# Reading an antibody interface with peptidase U32

The target, peptidase U32 from the Microgenomates group (possibly a single domain): MFKIGTVSKYYEKTGVSIVTLISDLSINDSIRVMDRLKDSIQPKIEYIQIGFKKVSFAPKGETVAIKFDEQIKEGSEIFRG

The starting antibody Fv: VH: QVQLVQSGAEVKKPGSSVKVSCKASGGSIRSRDISWVRQAPGQGLEWMGWIFPLDGDTNYAQKFQGRVIITADESSNTAYMELNSLKSEDTAVYYCAKYGYEYVPYSGNLVGAYLDIWGQGTMVTVSS VL: DIVLTQTPLSLPVSLGDQASISCRSSQSLLDSDGNTFLHWYLQKPGQSPKLLIYKVSNRFSGVPDRFSGSGSGTDFTLKISRVEAEDLGVYFCSQTTSGGIVTFGAGTKLELK

The site combines target strands carrying Tyr11, Val16, Ile18 and Glu62 with a loop containing Ile50, Gly51, Phe52 and Lys53. Numbering is sequential along each chain, rather than by an antibody scheme. All structures and binding outcomes here are computed, not measured. Each mutant is made from, and compared with, the current lead, initially the starting design.

## Heavy-chain p.Asp55Met and p.Tyr101Arg

What happens when one loop loses a charge and another gains one?

Prediction: The pair destabilizes the complex. In heavy-chain CDR-H2, Met55 trades a salt bridge with target Lys53 for packing on Val55. In CDR-H3, Arg101 reaches target Ile50 and Glu62 but leaves Phe52. The new contacts apparently fail to repay the old.

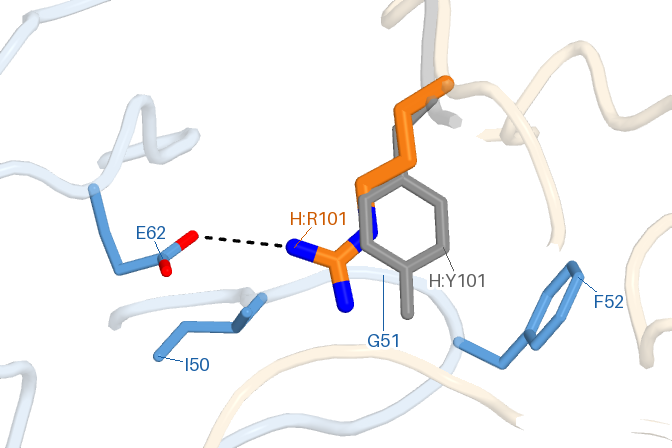
Heavy-chain p.Tyr101Arg beside target Ile50, Gly51, Phe52 and Glu62, with the old side chain gray, the new orange and the target blue. Only one of the repeated predictions is pictured each time, with dashes for its possible hydrogen bonds; the text goes by what most predictions agree on, which may be fewer bonds.

## Heavy-chain p.Asp57Tyr and light-chain p.Gly100Asp

Do two larger side chains help?

Prediction: A less stable complex results. Heavy-chain Tyr57 still lies against target Lys53 but cannot form a salt bridge. Light-chain Asp100, in CDR-L3, presses on target Phe52, which glycine only grazes, placing a charge against a hydrophobic ring.

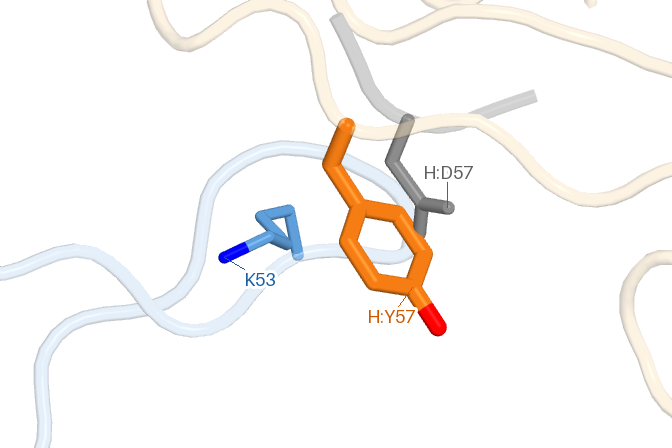
Heavy-chain p.Asp57Tyr with target Lys53.

## Heavy-chain p.Phe52Glu and p.Pro105Leu

Can glutamate and leucine replace two rings?

Prediction: They strongly destabilize the complex, leaving no reliable pose. Heavy-chain Phe52 normally covers target Ile50, Lys53 and Val55, while Pro105 meets target Tyr11. Glutamate plausibly suits that largely nonpolar patch poorly, though leucine may contribute.

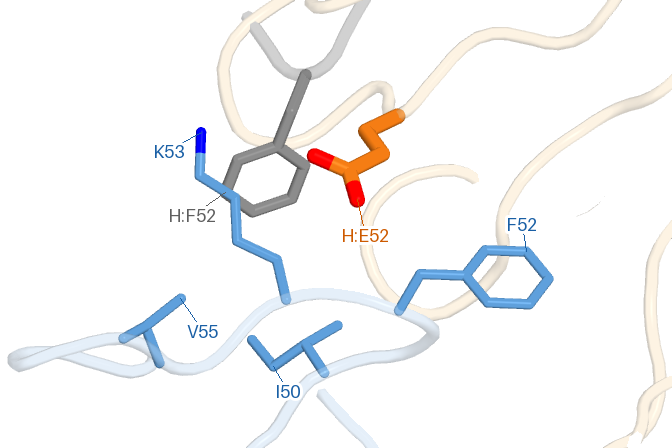
Heavy-chain p.Phe52Glu with target Ile50, Phe52, Lys53 and Val55.

## Heavy-chain p.Asp55Ser and light-chain p.Gly100Asp

What if an aspartate is removed from one chain and added to the other?

Prediction: The complex is destabilized. Heavy-chain Ser55 loses the bridge to target Lys53, and light-chain Asp100 again meets target Phe52. Elsewhere, heavy-chain Phe52 leaves target Lys53, and heavy-chain Tyr103 loses its backbone hydrogen bond to target Tyr11.

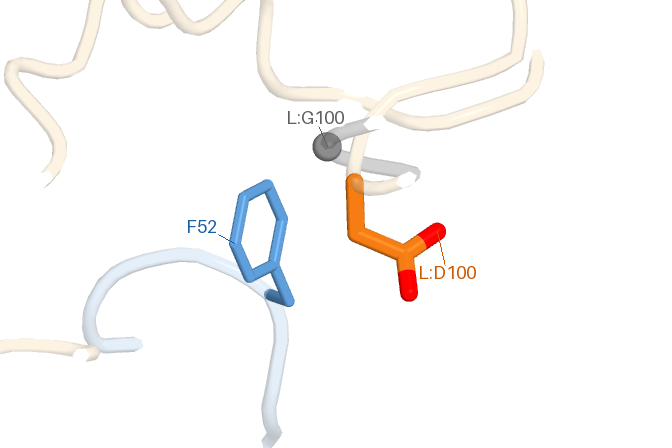
Light-chain p.Gly100Asp with target Phe52.

## Heavy-chain p.Tyr99Val and p.Tyr101Phe

Are two CDR-H3 tyrosines replaceable by purely nonpolar residues?

Prediction: Stability falls. Heavy-chain Phe101 retains contact with target Gly51 and Phe52, but the shorter Val99 scarcely reaches that ring. Contacts with target Tyr11 and Tyr47 also lapse, suggesting a wider disturbance.

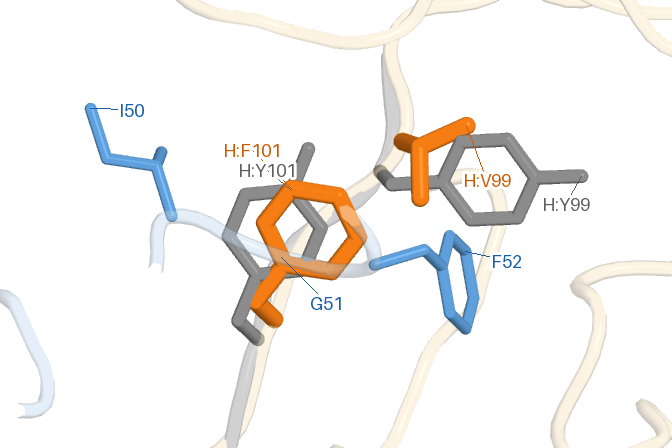
Heavy-chain p.Tyr99Val and p.Tyr101Phe with target Ile50, Gly51 and Phe52.

## Heavy-chain p.Tyr103Asp and light-chain p.Gly99Leu

How does shrinking one CDR3 residue while enlarging another fare?

Prediction: Destabilization is severe, and the pose becomes uncertain. Heavy-chain Tyr103 normally rests on target Ile18, Thr63 and Ala65 and hydrogen-bonds to the Gly51 and Thr63 backbone. Aspartate probably lacks the reach. Light-chain Leu99 might also crowd target Phe52, which glycine just brushes.

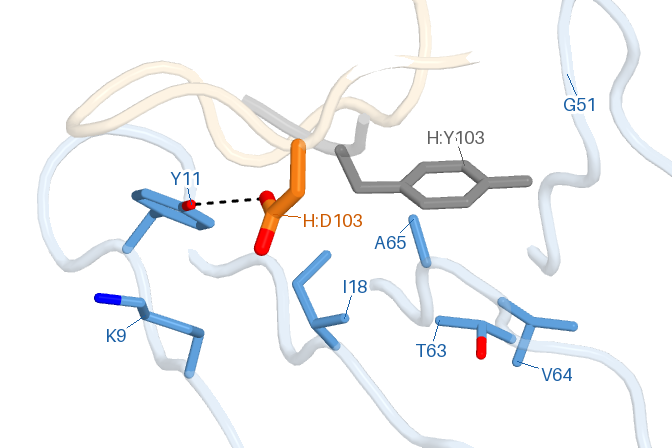
Heavy-chain p.Tyr103Asp with target Tyr11, Ile18, Gly51, Thr63 and Ala65.

## Heavy-chain p.Arg32Lys and p.Pro105Phe

What follows from a different base in CDR-H1 and an aromatic ring in CDR-H3?

Prediction: The pair stabilizes the complex and becomes the current lead. Heavy-chain Lys32 preserves the salt bridge to target Glu62. Phe105 extends proline's contact with target Tyr11 to Val16 and Ala65, and its backbone hydrogen-bonds to Thr14. This broader coverage may outweigh minor packing losses elsewhere, although neither substitution is tested alone.

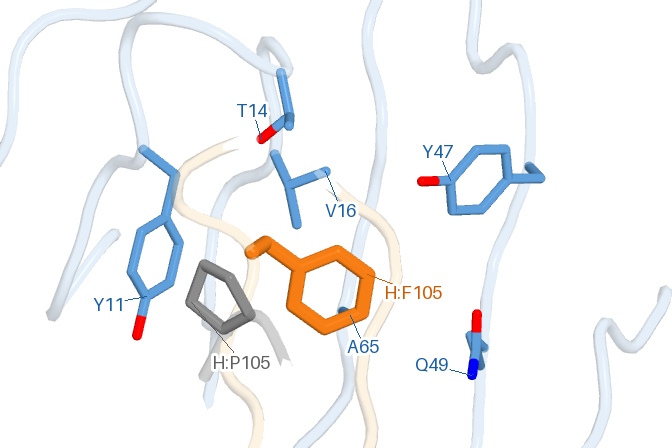
Heavy-chain p.Pro105Phe with target Tyr11, Thr14, Val16 and Ala65.

## Heavy-chain p.Lys32Arg and p.Phe105Asn

What if arginine returns, now with asparagine at heavy-chain 105?

Prediction: Stability drops sharply, with no dependable pose. The starting design accommodates heavy-chain Arg32 opposite target Glu62, so suspicion falls on Asn105, a polar replacement for the ring covering target Tyr11, Val16 and Ala65.

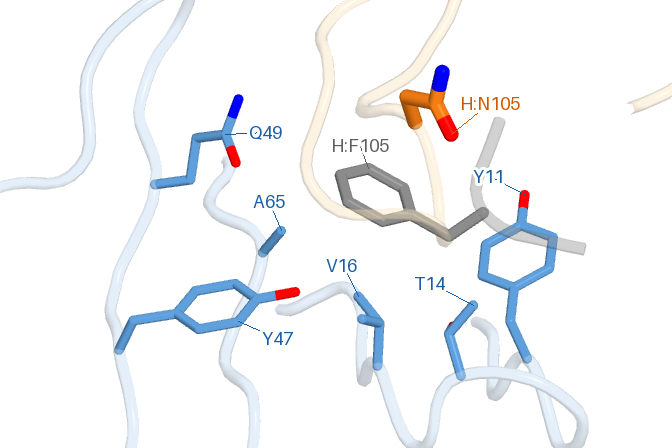
Heavy-chain p.Phe105Asn with target Tyr11, Thr14, Val16 and Ala65.

## Heavy-chain p.Tyr99Asp and light-chain p.Gly100Ala

Can the CDR3 loops accept an acid and an extra methyl group?

Prediction: The complex is greatly destabilized and cannot be modelled with confidence. Both original residues border target Phe52, heavy-chain Tyr99 the more closely. Replacing that aromatic partner with a charge is the likelier cost.

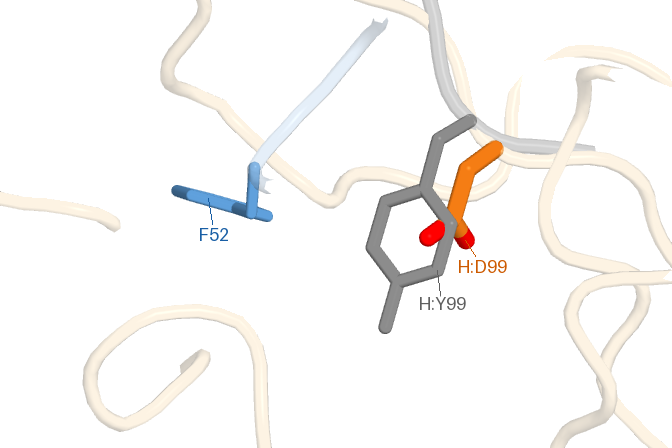
Heavy-chain p.Tyr99Asp with target Phe52.

## Heavy-chain p.Leu54His and p.Tyr99Lys

Would histidine and lysine suit these positions?

Prediction: This mutant heavily destabilizes the complex, and its placement is unresolved. Heavy-chain Leu54 only skims target Phe57 and Pro59, whereas Tyr99 sits against target Phe52. Either charge seems unwelcome at heavy-chain 99, though histidine's share is unknown.

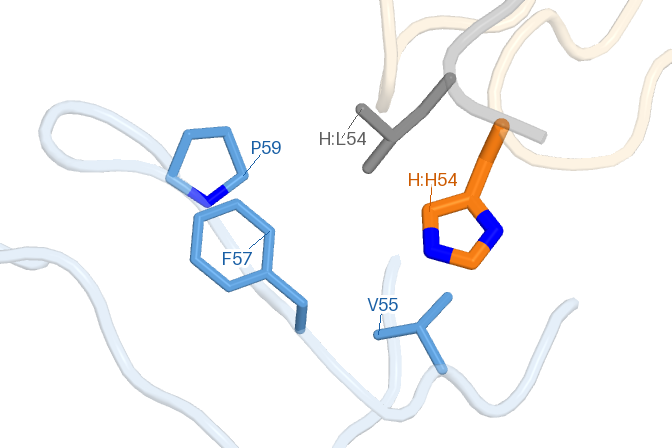
Heavy-chain p.Leu54His with target Val55, Phe57 and Pro59.

## Heavy-chain p.Tyr99Leu and p.Ser107Tyr

What about removing one CDR-H3 tyrosine and adding another?

Prediction: The exchange is destabilizing. Heavy-chain Leu99 still touches target Phe52, but heavy-chain Asp33 and Trp50 no longer do, hinting that tyrosine helps organize this cluster. Heavy-chain Tyr107, like serine, hardly engages target Thr14.

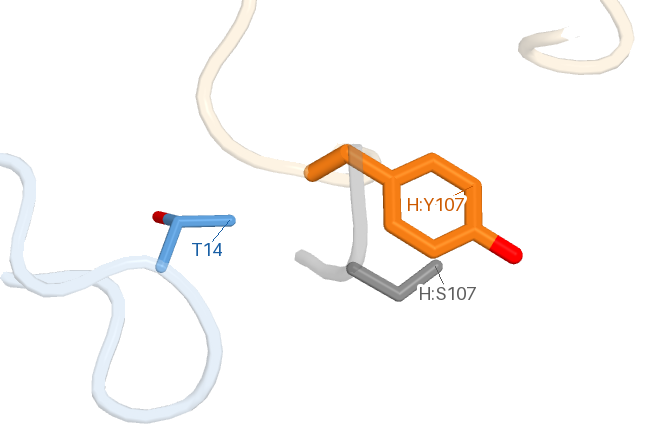
Heavy-chain p.Ser107Tyr with target Thr14.

## Heavy-chain p.Ser31Arg and p.Ser107Glu

Can two serines give way to long, charged residues?

Prediction: A large loss of stability follows. Heavy-chain Arg31 gains target Ile50 and Phe57 but gives up serine's hydrogen bond to Glu62, and heavy-chain Phe52 leaves target Ile50, possibly displaced. Heavy-chain Glu107 remains marginal beside target Thr14.

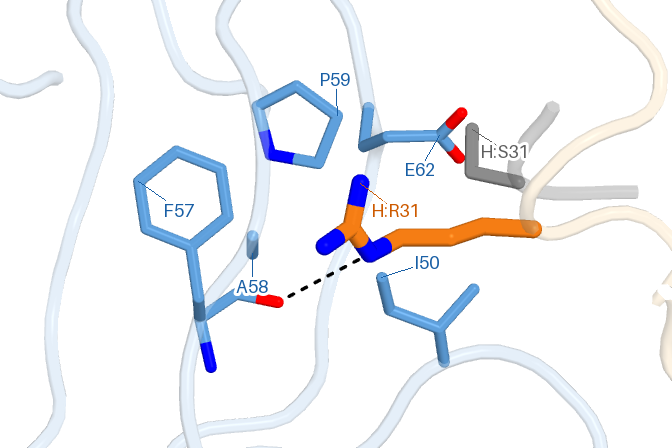
Heavy-chain p.Ser31Arg with target Ile50, Phe57, Pro59 and Glu62.

## Heavy-chain p.Ser31Thr and p.Tyr101Glu

How does a conservative substitution fare alongside a drastic one?

Prediction: Together they markedly destabilize the complex. Heavy-chain Thr31 keeps the hydrogen bond to target Glu62 and adds Ile50. Heavy-chain Glu101, however, abandons target Gly51 and Phe52, and nearby backbone hydrogen bonds rearrange. The missing ring is the more probable cause.

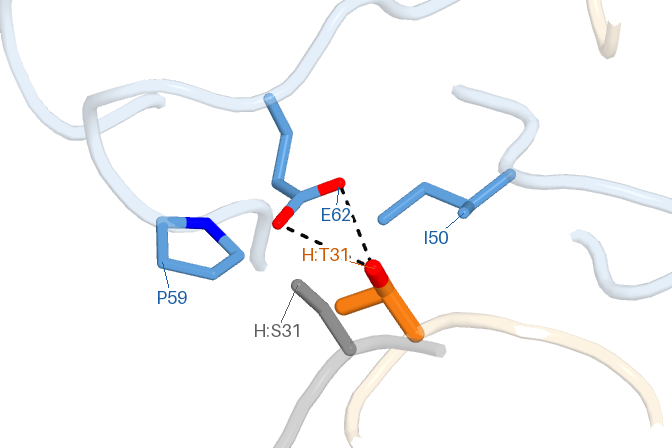
Heavy-chain p.Ser31Thr with target Ile50, Pro59 and Glu62.

## Heavy-chain p.Phe105Arg and p.Val111Gly

What happens when CDR-H3 exchanges two hydrophobic residues?

Prediction: The complex becomes far less stable. Heavy-chain Arg105 makes a backbone hydrogen bond to target Tyr11 but loses the packing on Tyr11, Val16 and Ala65. Heavy-chain Gly111 lacks valine's contact with target Gly51 and Phe52. Both losses could matter.

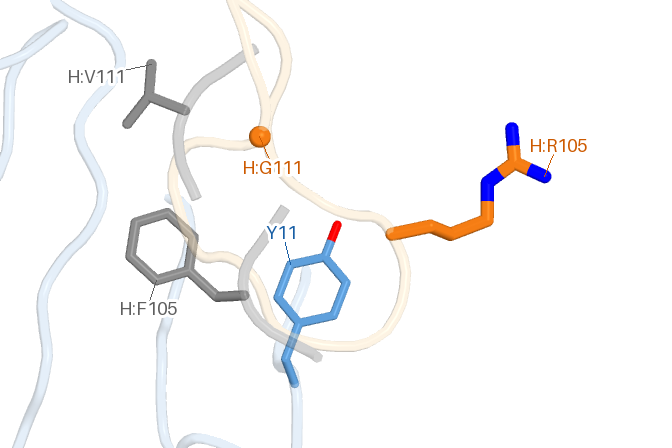
Heavy-chain p.Phe105Arg and p.Val111Gly with target Tyr11, the old binder laid onto the new pose.

## Heavy-chain p.Tyr106Glu and p.Gly112Ile

Does CDR-H3 tolerate a new acid and a branched side chain?

Prediction: These substitutions stabilize the complex, and the mutant takes over as the current lead. Heavy-chain Glu106 lies against target Tyr11 as tyrosine does, while neither glycine nor isoleucine at heavy-chain 112 steadily touches the target. The contacts do not explain the gain.

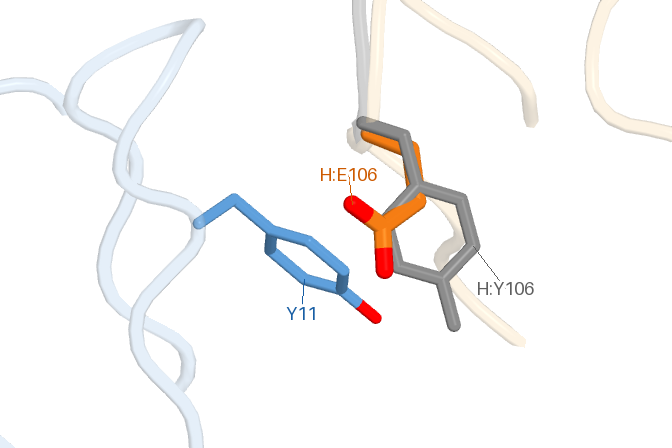
Heavy-chain p.Tyr106Glu with target Tyr11.

## Heavy-chain p.Asp33Thr and light-chain p.Asn35Asp

What if an acid leaves CDR-H1 and another enters CDR-L1?

Prediction: Stability rises, making this the current lead. Heavy-chain Thr33 keeps contact with target Phe52, and a neutral side chain may suit that ring better. Light-chain 35 has no lasting target contact either way. Heavy-chain Leu54 gains target Phe57 and heavy-chain Tyr103 engages target Thr63, while some other packing lapses. Credit cannot be divided.

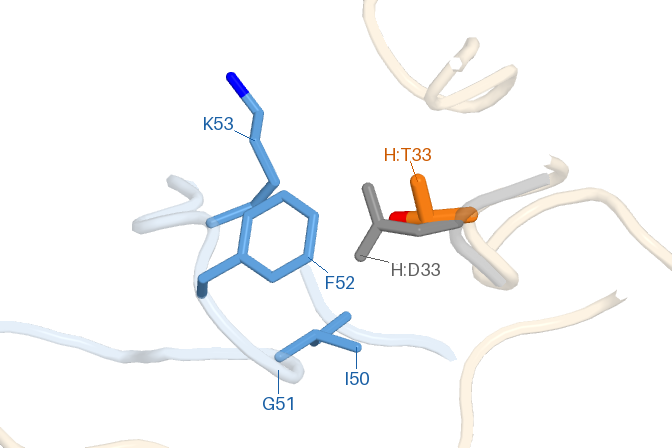
Heavy-chain p.Asp33Thr with target Ile50, Gly51, Phe52 and Lys53.

## Heavy-chain p.Ser31Thr and p.Ser107Asp

Do smaller changes to these two serines behave differently?

Prediction: The mutant destabilizes the complex. Heavy-chain Thr31 again adds target Ile50 while keeping Glu62, and heavy-chain Asp107 forms a salt bridge with target Lys13. These apparent gains leave the decline unexplained.

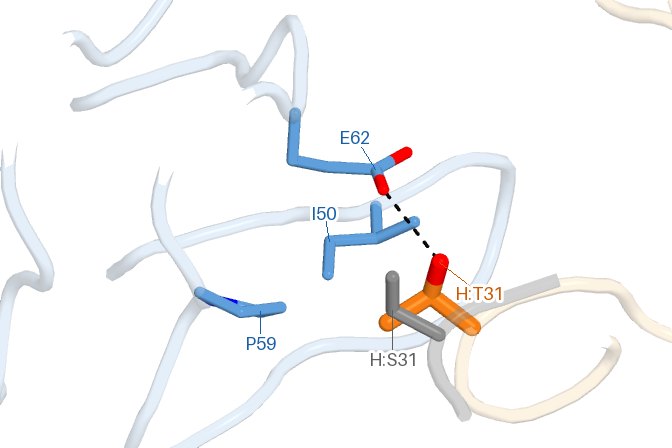
Heavy-chain p.Ser31Thr with target Ile50, Pro59 and Glu62.

## Heavy-chain p.Asn109Asp and light-chain p.Ser98Arg

What does adding a charge to each CDR3 do?

Prediction: Stability is essentially unchanged, so the current lead stays. Heavy-chain Asp109 swaps a hydrogen bond to target Gln49 for a salt bridge to Lys54, perhaps an even trade. Light-chain Arg98, like serine, only grazes target Phe52.

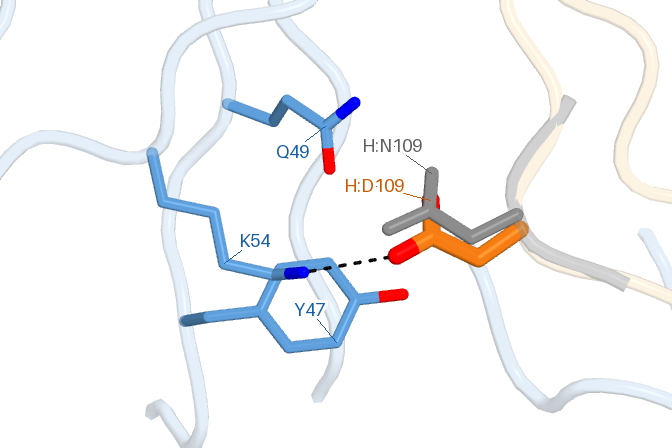
Heavy-chain p.Asn109Asp with target Tyr47, Gln49 and Lys54.

## What this target wants

The best design carries heavy-chain p.Arg32Lys, p.Asp33Thr, p.Pro105Phe, p.Tyr106Glu and p.Gly112Ile with light-chain p.Asn35Asp. Its interface is confidently modelled, and its complex is predicted to be far more stable than the starting one.

Final sequence: VH: QVQLVQSGAEVKKPGSSVKVSCKASGGSIRSKTISWVRQAPGQGLEWMGWIFPLDGDTNYAQKFQGRVIITADESSNTAYMELNSLKSEDTAVYYCAKYGYEYVFESGNLVIAYLDIWGQGTMVTVSS VL: DIVLTQTPLSLPVSLGDQASISCRSSQSLLDSDGDTFLHWYLQKPGQSPKLLIYKVSNRFSGVPDRFSGSGSGTDFTLKISRVEAEDLGVYFCSQTTSGGIVTFGAGTKLELK

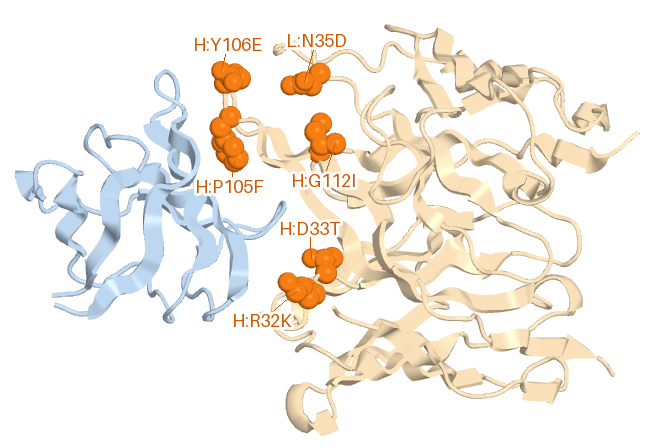
The final complex, target pale blue and binder pale orange, with side chains that differ from the start as orange spheres.

Because substitutions come in pairs, individual preferences are inferences. The predictions favor enclosing target Phe52 with aromatic heavy-chain Trp50, Tyr99 and Tyr101, alongside neutral Thr33. They also favor heavy-chain Phe52 over target Ile50 and Val55, heavy-chain Tyr103 reaching target Ile18 and the Gly51 and Thr63 backbone, and heavy-chain Phe105 covering target Tyr11, Val16 and Ala65.

Around that core, they favor acidic heavy-chain Asp55 and Asp57 facing target Lys53, and small heavy-chain Ser31 with basic Lys32 facing target Glu62. They disfavor charges at heavy-chain 52, 99, 101, 103 and 105, shortening heavy-chain Tyr99, and enlarging light-chain Gly99 or Gly100. An added salt bridge does not by itself improve predicted binding.